Designing a minibinder against XTP/dITP diphosphatase

The target was XTP/dITP diphosphatase from Candidatus Altarchaeota.

Target sequence: MELKFATSNPHKVSEANQVGRKYGIEFVQLEQDYPEIRDEDVRMVARAGAAYVFNIIREPVIVEDTGLFIEGLGGFPGSYSAFVFNKIENQGILGLMQGAGDRKAEFISAIGYCDIDGVQIFDGAVRGSIGTEITGTAGFGYDSIFIPDGHEKTFGENPKLKAEVSHRMKAFDKFCKFIAECWD

Starting binder: DEEEESIEEFSKLLRTIRKIPDLEMKKALLEIFIKLVKRYPGNEKFDEFLEIAEEIMEEVEEEMNQ

Predicted complex (target, then binder):
Amino acid sequence: MELKFATSNPHKVSEANQVGRKYGIEFVQLEQDYPEIRDEDVRMVARAGAAYVFNIIREPVIVEDTGLFIEGLGGFPGSYSAFVFNKIENQGILGLMQGAGDRKAEFISAIGYCDIDGVQIFDGAVRGSIGTEITGTAGFGYDSIFIPDGHEKTFGENPKLKAEVSHRMKAFDKFCKFIAECWD
Amino acid sequence: DEEEESIEEFSKLLRTIRKIPDLEMKKALLEIFIKLVKRYPGNEKFDEFLEIAEEIMEEVEEEMNQ
């Protein structure tokens, strides 16, 4: 069973398919552009994106929005995570963190699914902390500075751990369960 | 040292924000920037960042009301 995933990031599709395999779901990358609504809540961004793409292609579709929320930076970069990464990267975040104090952080992933019946939202989160240096080369984005709670290594150092506990894996597990029940 | 590196990254972020053409995004990131620099009270450079950011915010709000 195939489902379109509107994203320009093939890493997101690969991670989605790691979950989808368990449910007989294959996510197919759709490089459909859509405006990203500027909202502090990744769930609202995902909702708007899903509705927009569905109105163009008229087929069931998902989008996904992820934010890294850092306590010592007042929640920054939050829902602006992709834009911020593209401009200042991990080194920029580490520079902003110096003197910030609280290194606690949370990744939140929100999936927007839209079909003829409307939009539904599925989310997942993982708590952790921002490391003091960039470590590991696996994954993408902020993975090389994020250390999940209960562990010592970044997602960038331990891709198997990311596959087990990440925000995106949790969000996709909820979504795939929902879809599997609806198609049964 | 750590303070100098932090100042450099804040300066880079402020320059990035100034160049944003989307006024709503620019405003949102300026609000966040202002909150971040206020965590360093009494620091001469961060006080300067705050003044600049607030001036840019006034300009953004005026443009949004046109």

All structures and binding outcomes here were computed, not measured.

The first mutant changed the binder's phenylalanine 10 to tryptophan and leucine 29 to alanine. Its predicted binding trailed that of the starting design, which remained the working design. Phe10 had rested on the target's Leu96, and Leu29 on its Tyr80 and Phe83. The mutant could not be placed reliably on the target. Crowding by the indole or a cavity left by the alanine could each have been responsible.

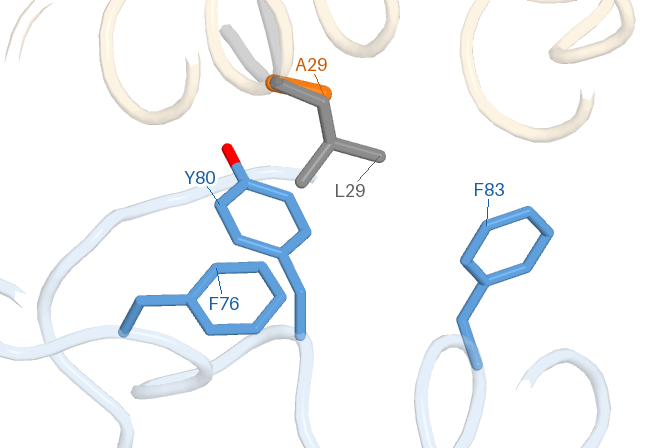
Leucine 29 to alanine, laid onto the earlier pose beside target Phe76, Tyr80 and Phe83, with the old side chain gray, the new one orange and target residues blue. Dashes in these pictures mark polar contacts in a single prediction; the description keeps to bonds found in a majority of the models.

The next mutant combined lysine 12 to leucine, threonine 16 to tryptophan and tyrosine 40 to threonine. It was predicted to lose affinity and was set aside. On the target, Lys12 had touched Ile88, Thr16 had met Phe83 and Lys87, and Tyr40 had hydrogen-bonded to the Gln98 backbone. No dependable binding mode emerged. A short threonine probably could not reach that backbone, and tryptophan may have been too bulky at 16.

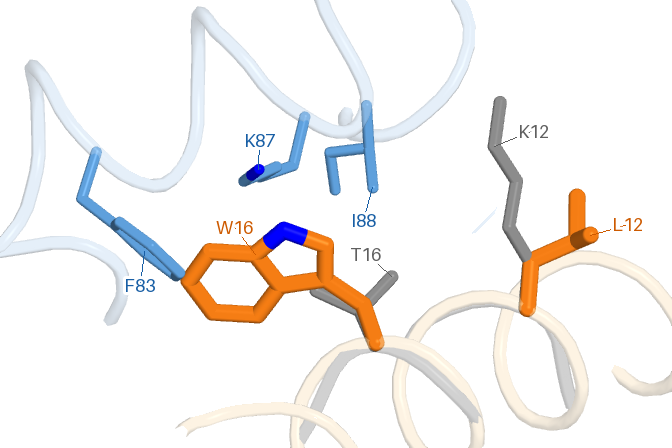
Threonine 16 to tryptophan and lysine 12 to leucine, laid onto the earlier pose near target Phe83, Lys87 and Ile88.

Serine 6 to alanine, in the binder's first helix, came out about level with the working design in the predictions and was not kept. Removing the hydroxyl cost a hydrogen bond to the backbone of target Gly95, while contact with target Gln98 survived and the binder's Met25 picked up target Tyr80. The bond was apparently dispensable, as exposed hydrogen bonds often are when water can replace either partner.

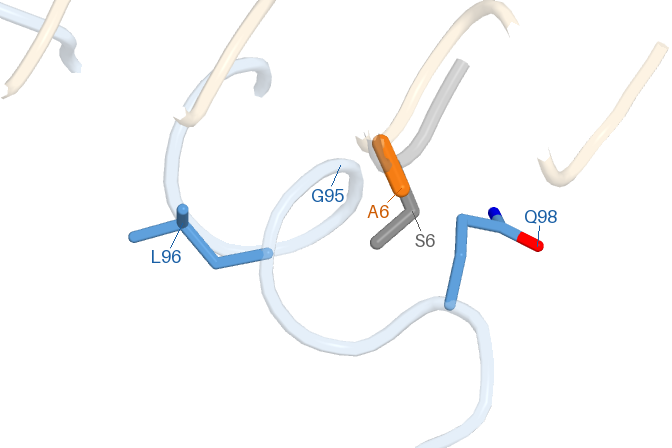
Serine 6 to alanine, with target Gly95, Leu96 and Gln98.

With glutamate 5 changed to serine, modelled binding resembled that of the working design, which stayed in place. Glu5 had only brushed the target's Gly95 and Gln98, and serine made no lasting contact. The binder's Glu2 let go of Gln98, while its Met25 gained target Tyr80. Position 5 seemed too peripheral for shortening to matter.

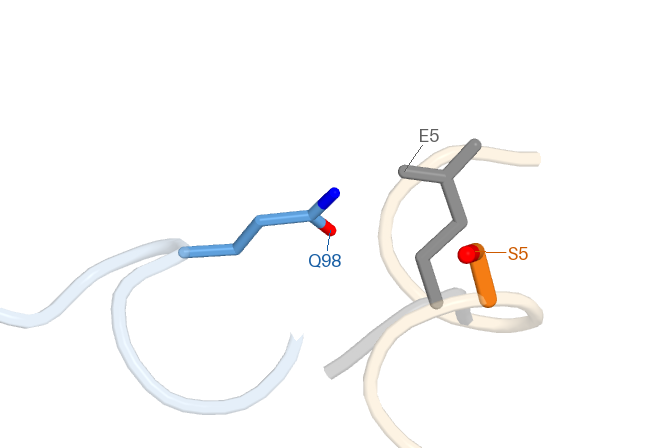
Glutamate 5 to serine, with target Gln98.

Leucine 13 to tyrosine was tried with arginine 39 to histidine. The pair was expected to lower affinity and was dropped. Leu13 had sat against the target's Phe76 and Leu96, whereas Arg39 had only skimmed its loop at Glu71, Gly72 and Gly74. The mutant's placement was uncertain. A rigid ring with a polar tip might fit poorly among those hydrophobic side chains, though the histidine could not be excused.

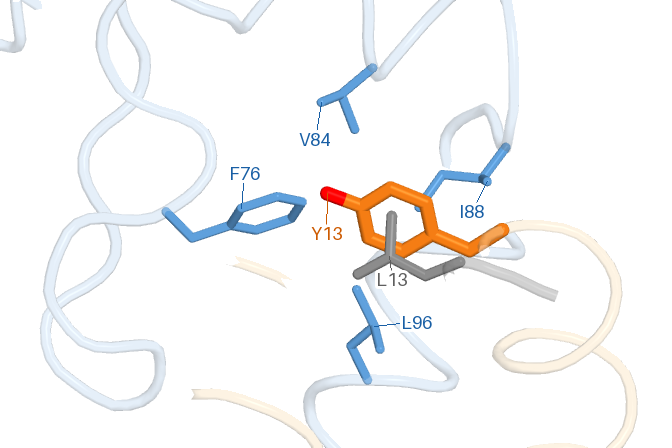
Leucine 13 to tyrosine, with target Phe76, Val84, Ile88 and Leu96.

Glutamate 9 to tryptophan ranked far above the working design in predicted binding and took its place. Glu9 had lain over the target's Gly92, Gly95 and Leu96. Tryptophan kept all three and extended to Ile88 and Gln91, and the binder's Met25 also met target Tyr80. Glycines leave a flat, open patch on a helix. The broad indole probably covered that patch well, while sparing the cost of partly burying an unpaired carboxylate.

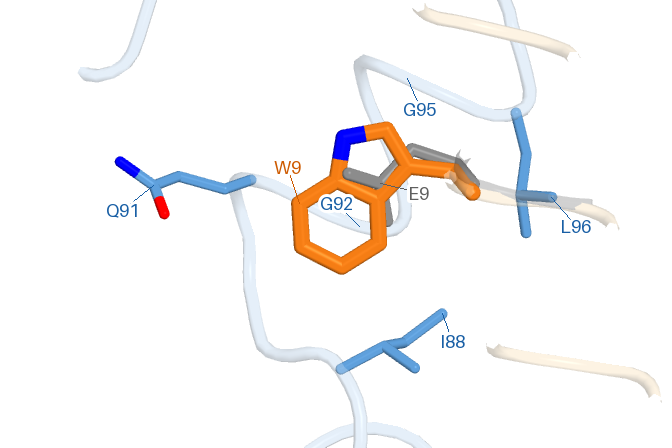
Glutamate 9 to tryptophan, with target Ile88, Gln91, Gly92, Gly95 and Leu96.

Next came glutamate 2 to proline with leucine 36 to isoleucine. Computed binding fell short of the working design's, and neither edit was retained. Proline still touched the target's Gln98, and Ile36, in the binder's second helix, added target Phe76 to the existing contact with Leu73. No contact was lost, so the interface offered no clear explanation.

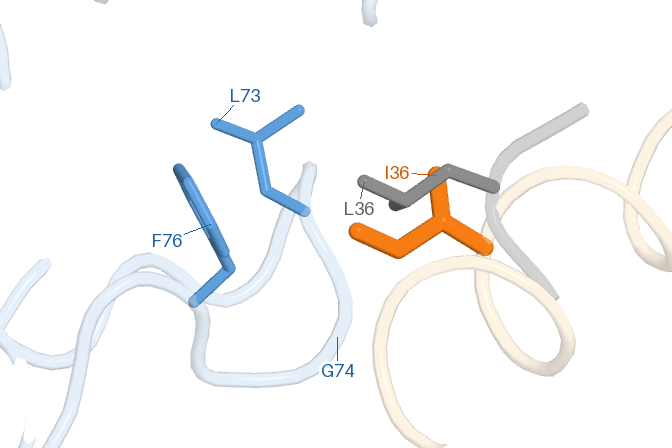
Leucine 36 to isoleucine, with target Leu73, Gly74 and Phe76.

Threonine 16 to isoleucine together with methionine 25 to leucine was predicted to gain affinity, and both entered the working design. Ile16 touched the target's Lys87, though not Phe83 in this model, and Leu25 kept methionine's partners, target Arg38, Tyr80 and Phe83. The binder's Glu5 settled against target Gln98, and its Ser6 lost the bond to Gly95. The contacts alone did not account for the gain. Isoleucine may have suited the hydrocarbon stem of the lysine, or leucine may have had less flexibility to surrender on binding.

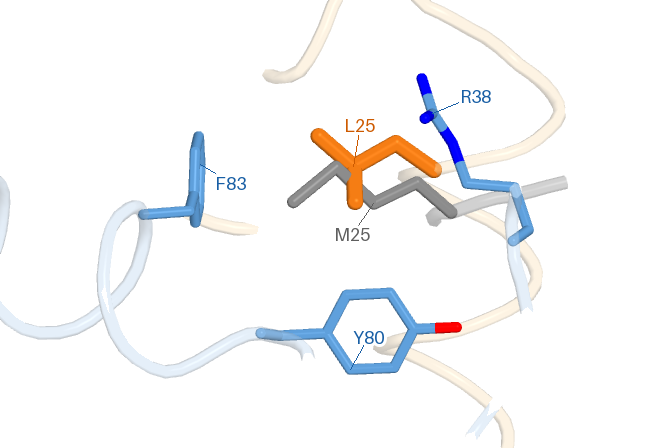
Methionine 25 to leucine, with target Arg38, Tyr80 and Phe83.

Isoleucine 32 to glutamine and lysine 35 to arginine, both in the second helix, put predicted binding above the working design's and were carried forward. Gln32 stayed on the target's Tyr80 but, in this model, gave up Phe76. Lys35 had scarcely reached target Glu40, whereas Arg35 formed a salt bridge with it. The longer reach of arginine and the fit of its guanidinium to a carboxylate offered a plausible reason, although neither edit was tested alone.

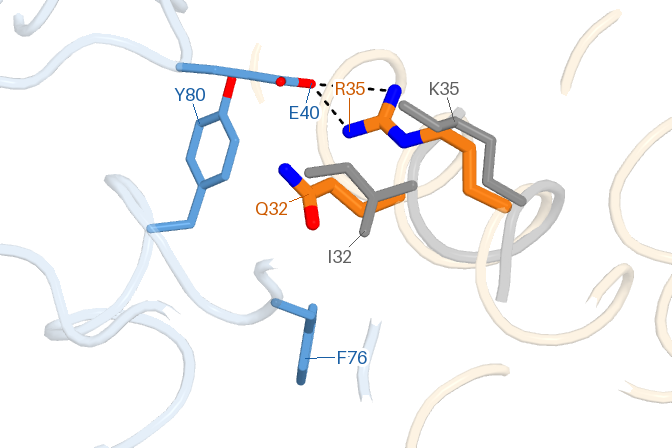
Isoleucine 32 to glutamine and lysine 35 to arginine, with target Glu40, Phe76 and Tyr80.

For serine 6 to isoleucine with arginine 39 to proline, modelled binding lagged far behind the working design's, and the mutant was discarded. Ile6 touched the target's Gln98 just as serine had. Arg39 had by then been hydrogen-bonding to the backbone of target Glu71 and Gly72, and proline made no stable contact. The binder's Leu13 also slipped off target Leu96. Losing the arginine probably loosened this end of the interface, and proline may have distorted the helix too.

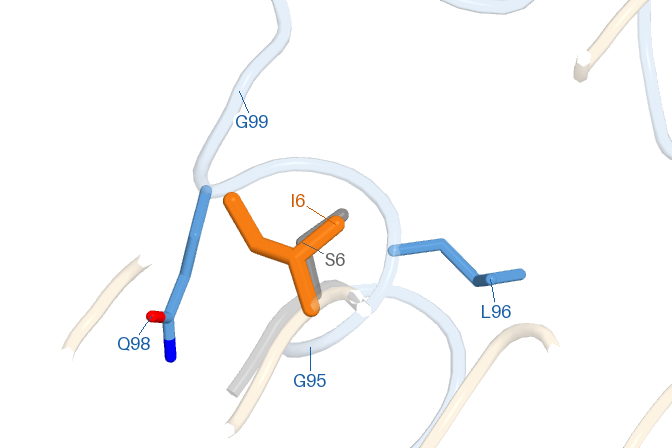
Serine 6 to isoleucine, with target Gly95, Leu96, Gln98 and Gly99.

Another mutant carried glutamate 5 to phenylalanine, leucine 25 to phenylalanine and glutamine 32 to glutamate. It was predicted to lose a great deal of affinity and went no further. Glu5 had been marginal, but Leu25 had nestled against the target's Arg38, Tyr80 and Phe83, and Gln32 against Tyr80. With no trustworthy pose, the cause remained open. A ring might have crowded position 25, or a new negative charge might have been unwelcome near target Glu40.

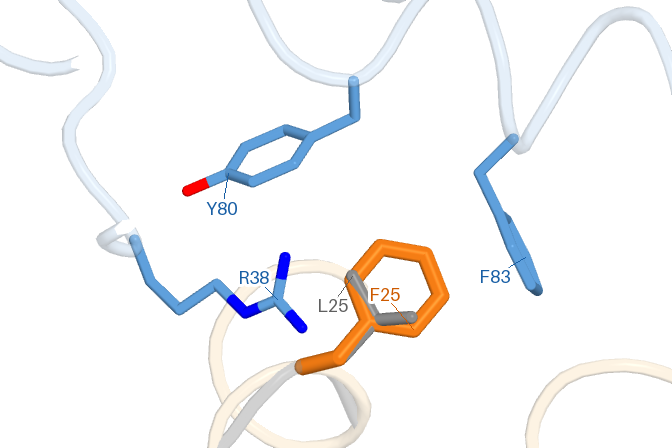
Leucine 25 to phenylalanine, laid onto the earlier pose beside target Arg38, Tyr80 and Phe83.

Serine 6 to methionine, paired with arginine 39 to proline, ranked below the working design in the predictions and was not adopted. Met6 reached past the target's Gln98 to Gly99, while Pro39 again forfeited the bonds to the backbone of target Glu71 and Gly72. The loss was milder than with isoleucine at 6 and the same proline, suggesting that the long, unbranched methionine suited this edge better.

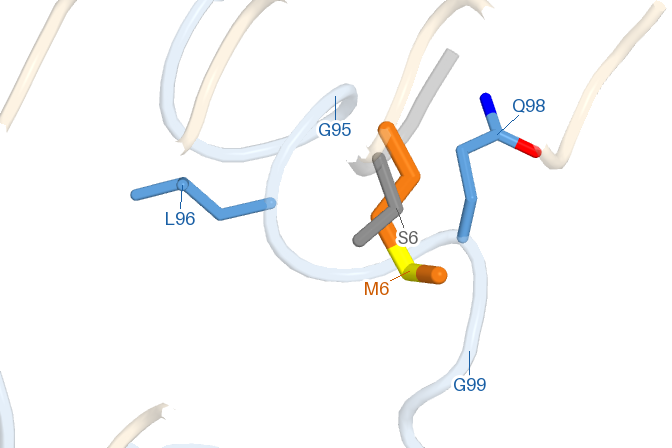
Serine 6 to methionine, with target Gly95, Leu96, Gln98 and Gly99.

Glutamate 24 to aspartate gave predicted binding much like the working design's, so glutamate stayed. Both side chains merely grazed the target's Arg38. Shortening the residue preserved its charge and evidently disturbed little.

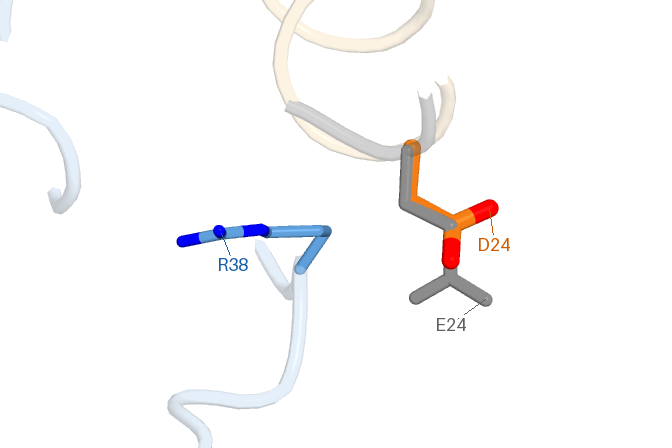
Glutamate 24 to aspartate, with target Arg38.

Serine 6 to methionine was then combined with alanine 28 to glycine and leucine 36 to isoleucine. This mutant was expected to gain affinity and became the working design. Met6 again spanned the target's Gln98 and Gly99. Gly28 largely withdrew from target Tyr80, and Ile36 touched target Leu73 and Phe76, as leucine by then also did. The binder's Glu24 gained target Arg38 and its Leu29 gained Phe76, although its Glu31 came close to the like charge of target Glu40. Methionine's reach may have helped, or removing the alanine methyl may have let the second helix settle closer, but the edits were not separated.

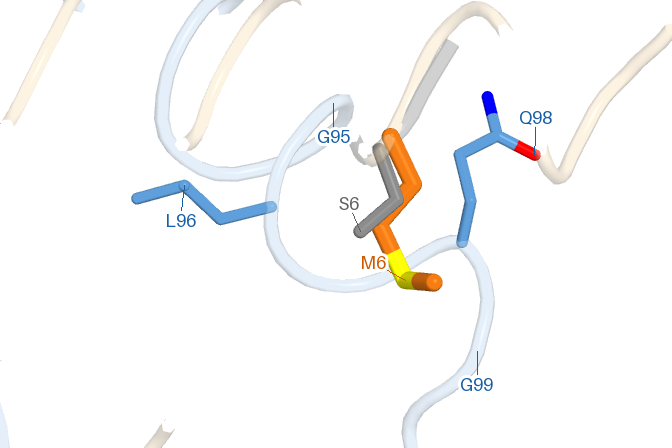
Serine 6 to methionine, with target Gly95, Leu96, Gln98 and Gly99 drawn alongside.

Glutamate 2 to aspartate with leucine 25 to tryptophan placed below the working design in computed binding and was left behind. Asp2 still met the target's Gln98, and Trp25 still met its Arg38, Tyr80 and Phe83. However, the binder's Asp22 lost a salt bridge to Arg38, and its Leu29 left target Phe76. The indole may have wedged the surfaces apart, consistent with the earlier mutant bearing phenylalanine here.

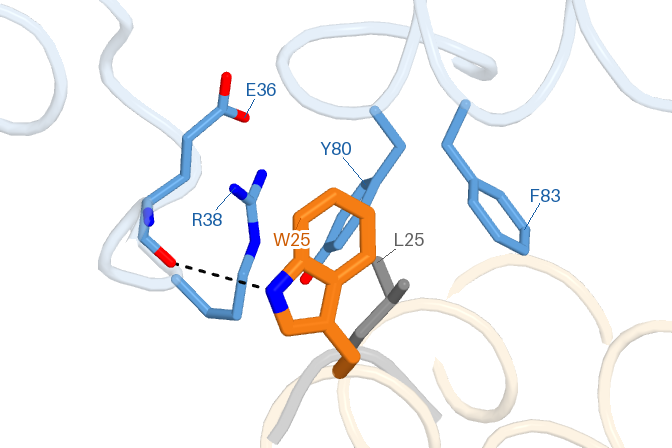
Leucine 25 to tryptophan, with target Glu36, Arg38, Tyr80 and Phe83.

With leucine 13 changed to valine and isoleucine 16 to glutamine, predicted binding fell far behind the working design's, and both edits were rejected. Val13 kept the target's Leu96 and touched Ile88 but no longer reached Phe76. Gln16 retained target Lys87 but lost Phe83, which Ile16 contacted in the working design. The binder's Leu29 also lost Phe76. Together, the shorter and the more polar side chain probably left the target's two phenylalanines poorly covered.

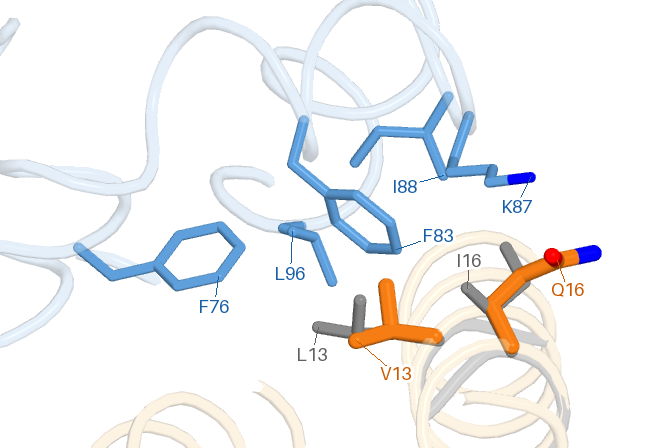
Leucine 13 to valine and isoleucine 16 to glutamine, with target Phe76, Phe83, Lys87, Ile88 and Leu96.

The combination of glutamate 2 to aspartate, leucine 25 to serine and glycine 28 to isoleucine was predicted to weaken binding sharply and was not kept. Asp2 stayed on the target's Gln98. Ser25 hydrogen-bonded to target Arg38 and Tyr80 but abandoned Phe83, and Ile28 pressed on Arg38 and Tyr80. The binder's Gln32 then lost Tyr80, and its Arg35 lost a bond to the backbone of target Gly74. The new polar contacts apparently did not make up for lost hydrophobic packing, and bulk at 28 may have lifted the helix.

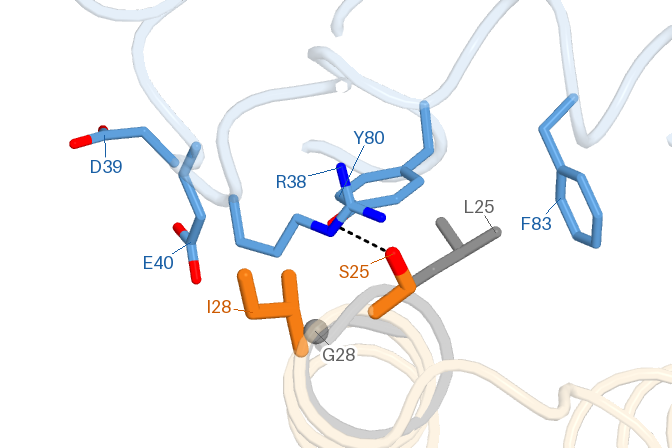
Leucine 25 to serine and glycine 28 to isoleucine, with target Arg38, Asp39, Glu40, Tyr80 and Phe83.

The best design overall carried Met6, Trp9, Ile16, Leu25, Gly28, Gln32, Arg35 and Ile36. Its predicted binding was far better than that of the start, and its interface was modelled with confidence.

Final binder: DEEEEMIEWFSKLLRIIRKIPDLELKKGLLEQFIRIVKRYPGNEKFDEFLEIAEEIMEEVEEEMNQ

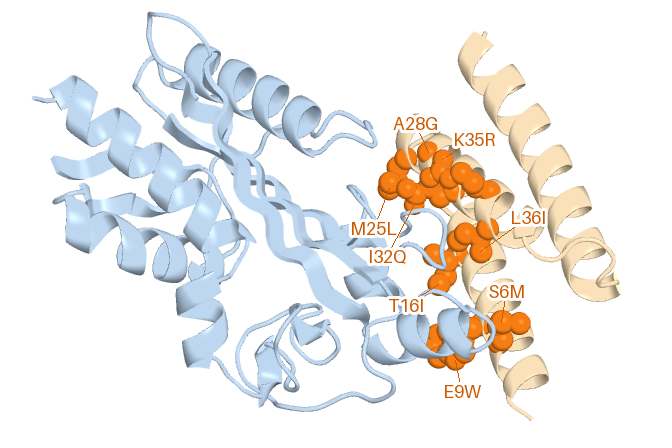
The final complex, with the target pale blue, the binder pale orange and the side chains that differ from the start as orange spheres.

The predictions favored a hydrophobic center with well-placed charges around it. The clearest preference, from an edit made alone, was for tryptophan at binder position 9, across the target's Gly92 and Gly95. The rest came mostly from combined edits and was less certain. Medium aliphatic side chains at binder positions 13, 16, 25, 29 and 36, with Phe10, covered the target's Leu73, Phe76, Tyr80, Phe83 and Leu96. The best model also had a long, flexible residue at 6, a tiny one at 28 and neutral glutamine at 32. At the rim, the binder's Arg35 paired with target Glu40, its Asp22 with target Arg38, and its Arg39 with the backbone of target Glu71 and Gly72.

The predictions disfavored mutants with aromatic rings at binder positions 13, 16 or 25, smaller or polar replacements for the central leucines and Ile16, bulk at 28, a negative charge at 32 or proline at 39. Shortening the side chain at 5, 6 or 24 made little difference to computed binding.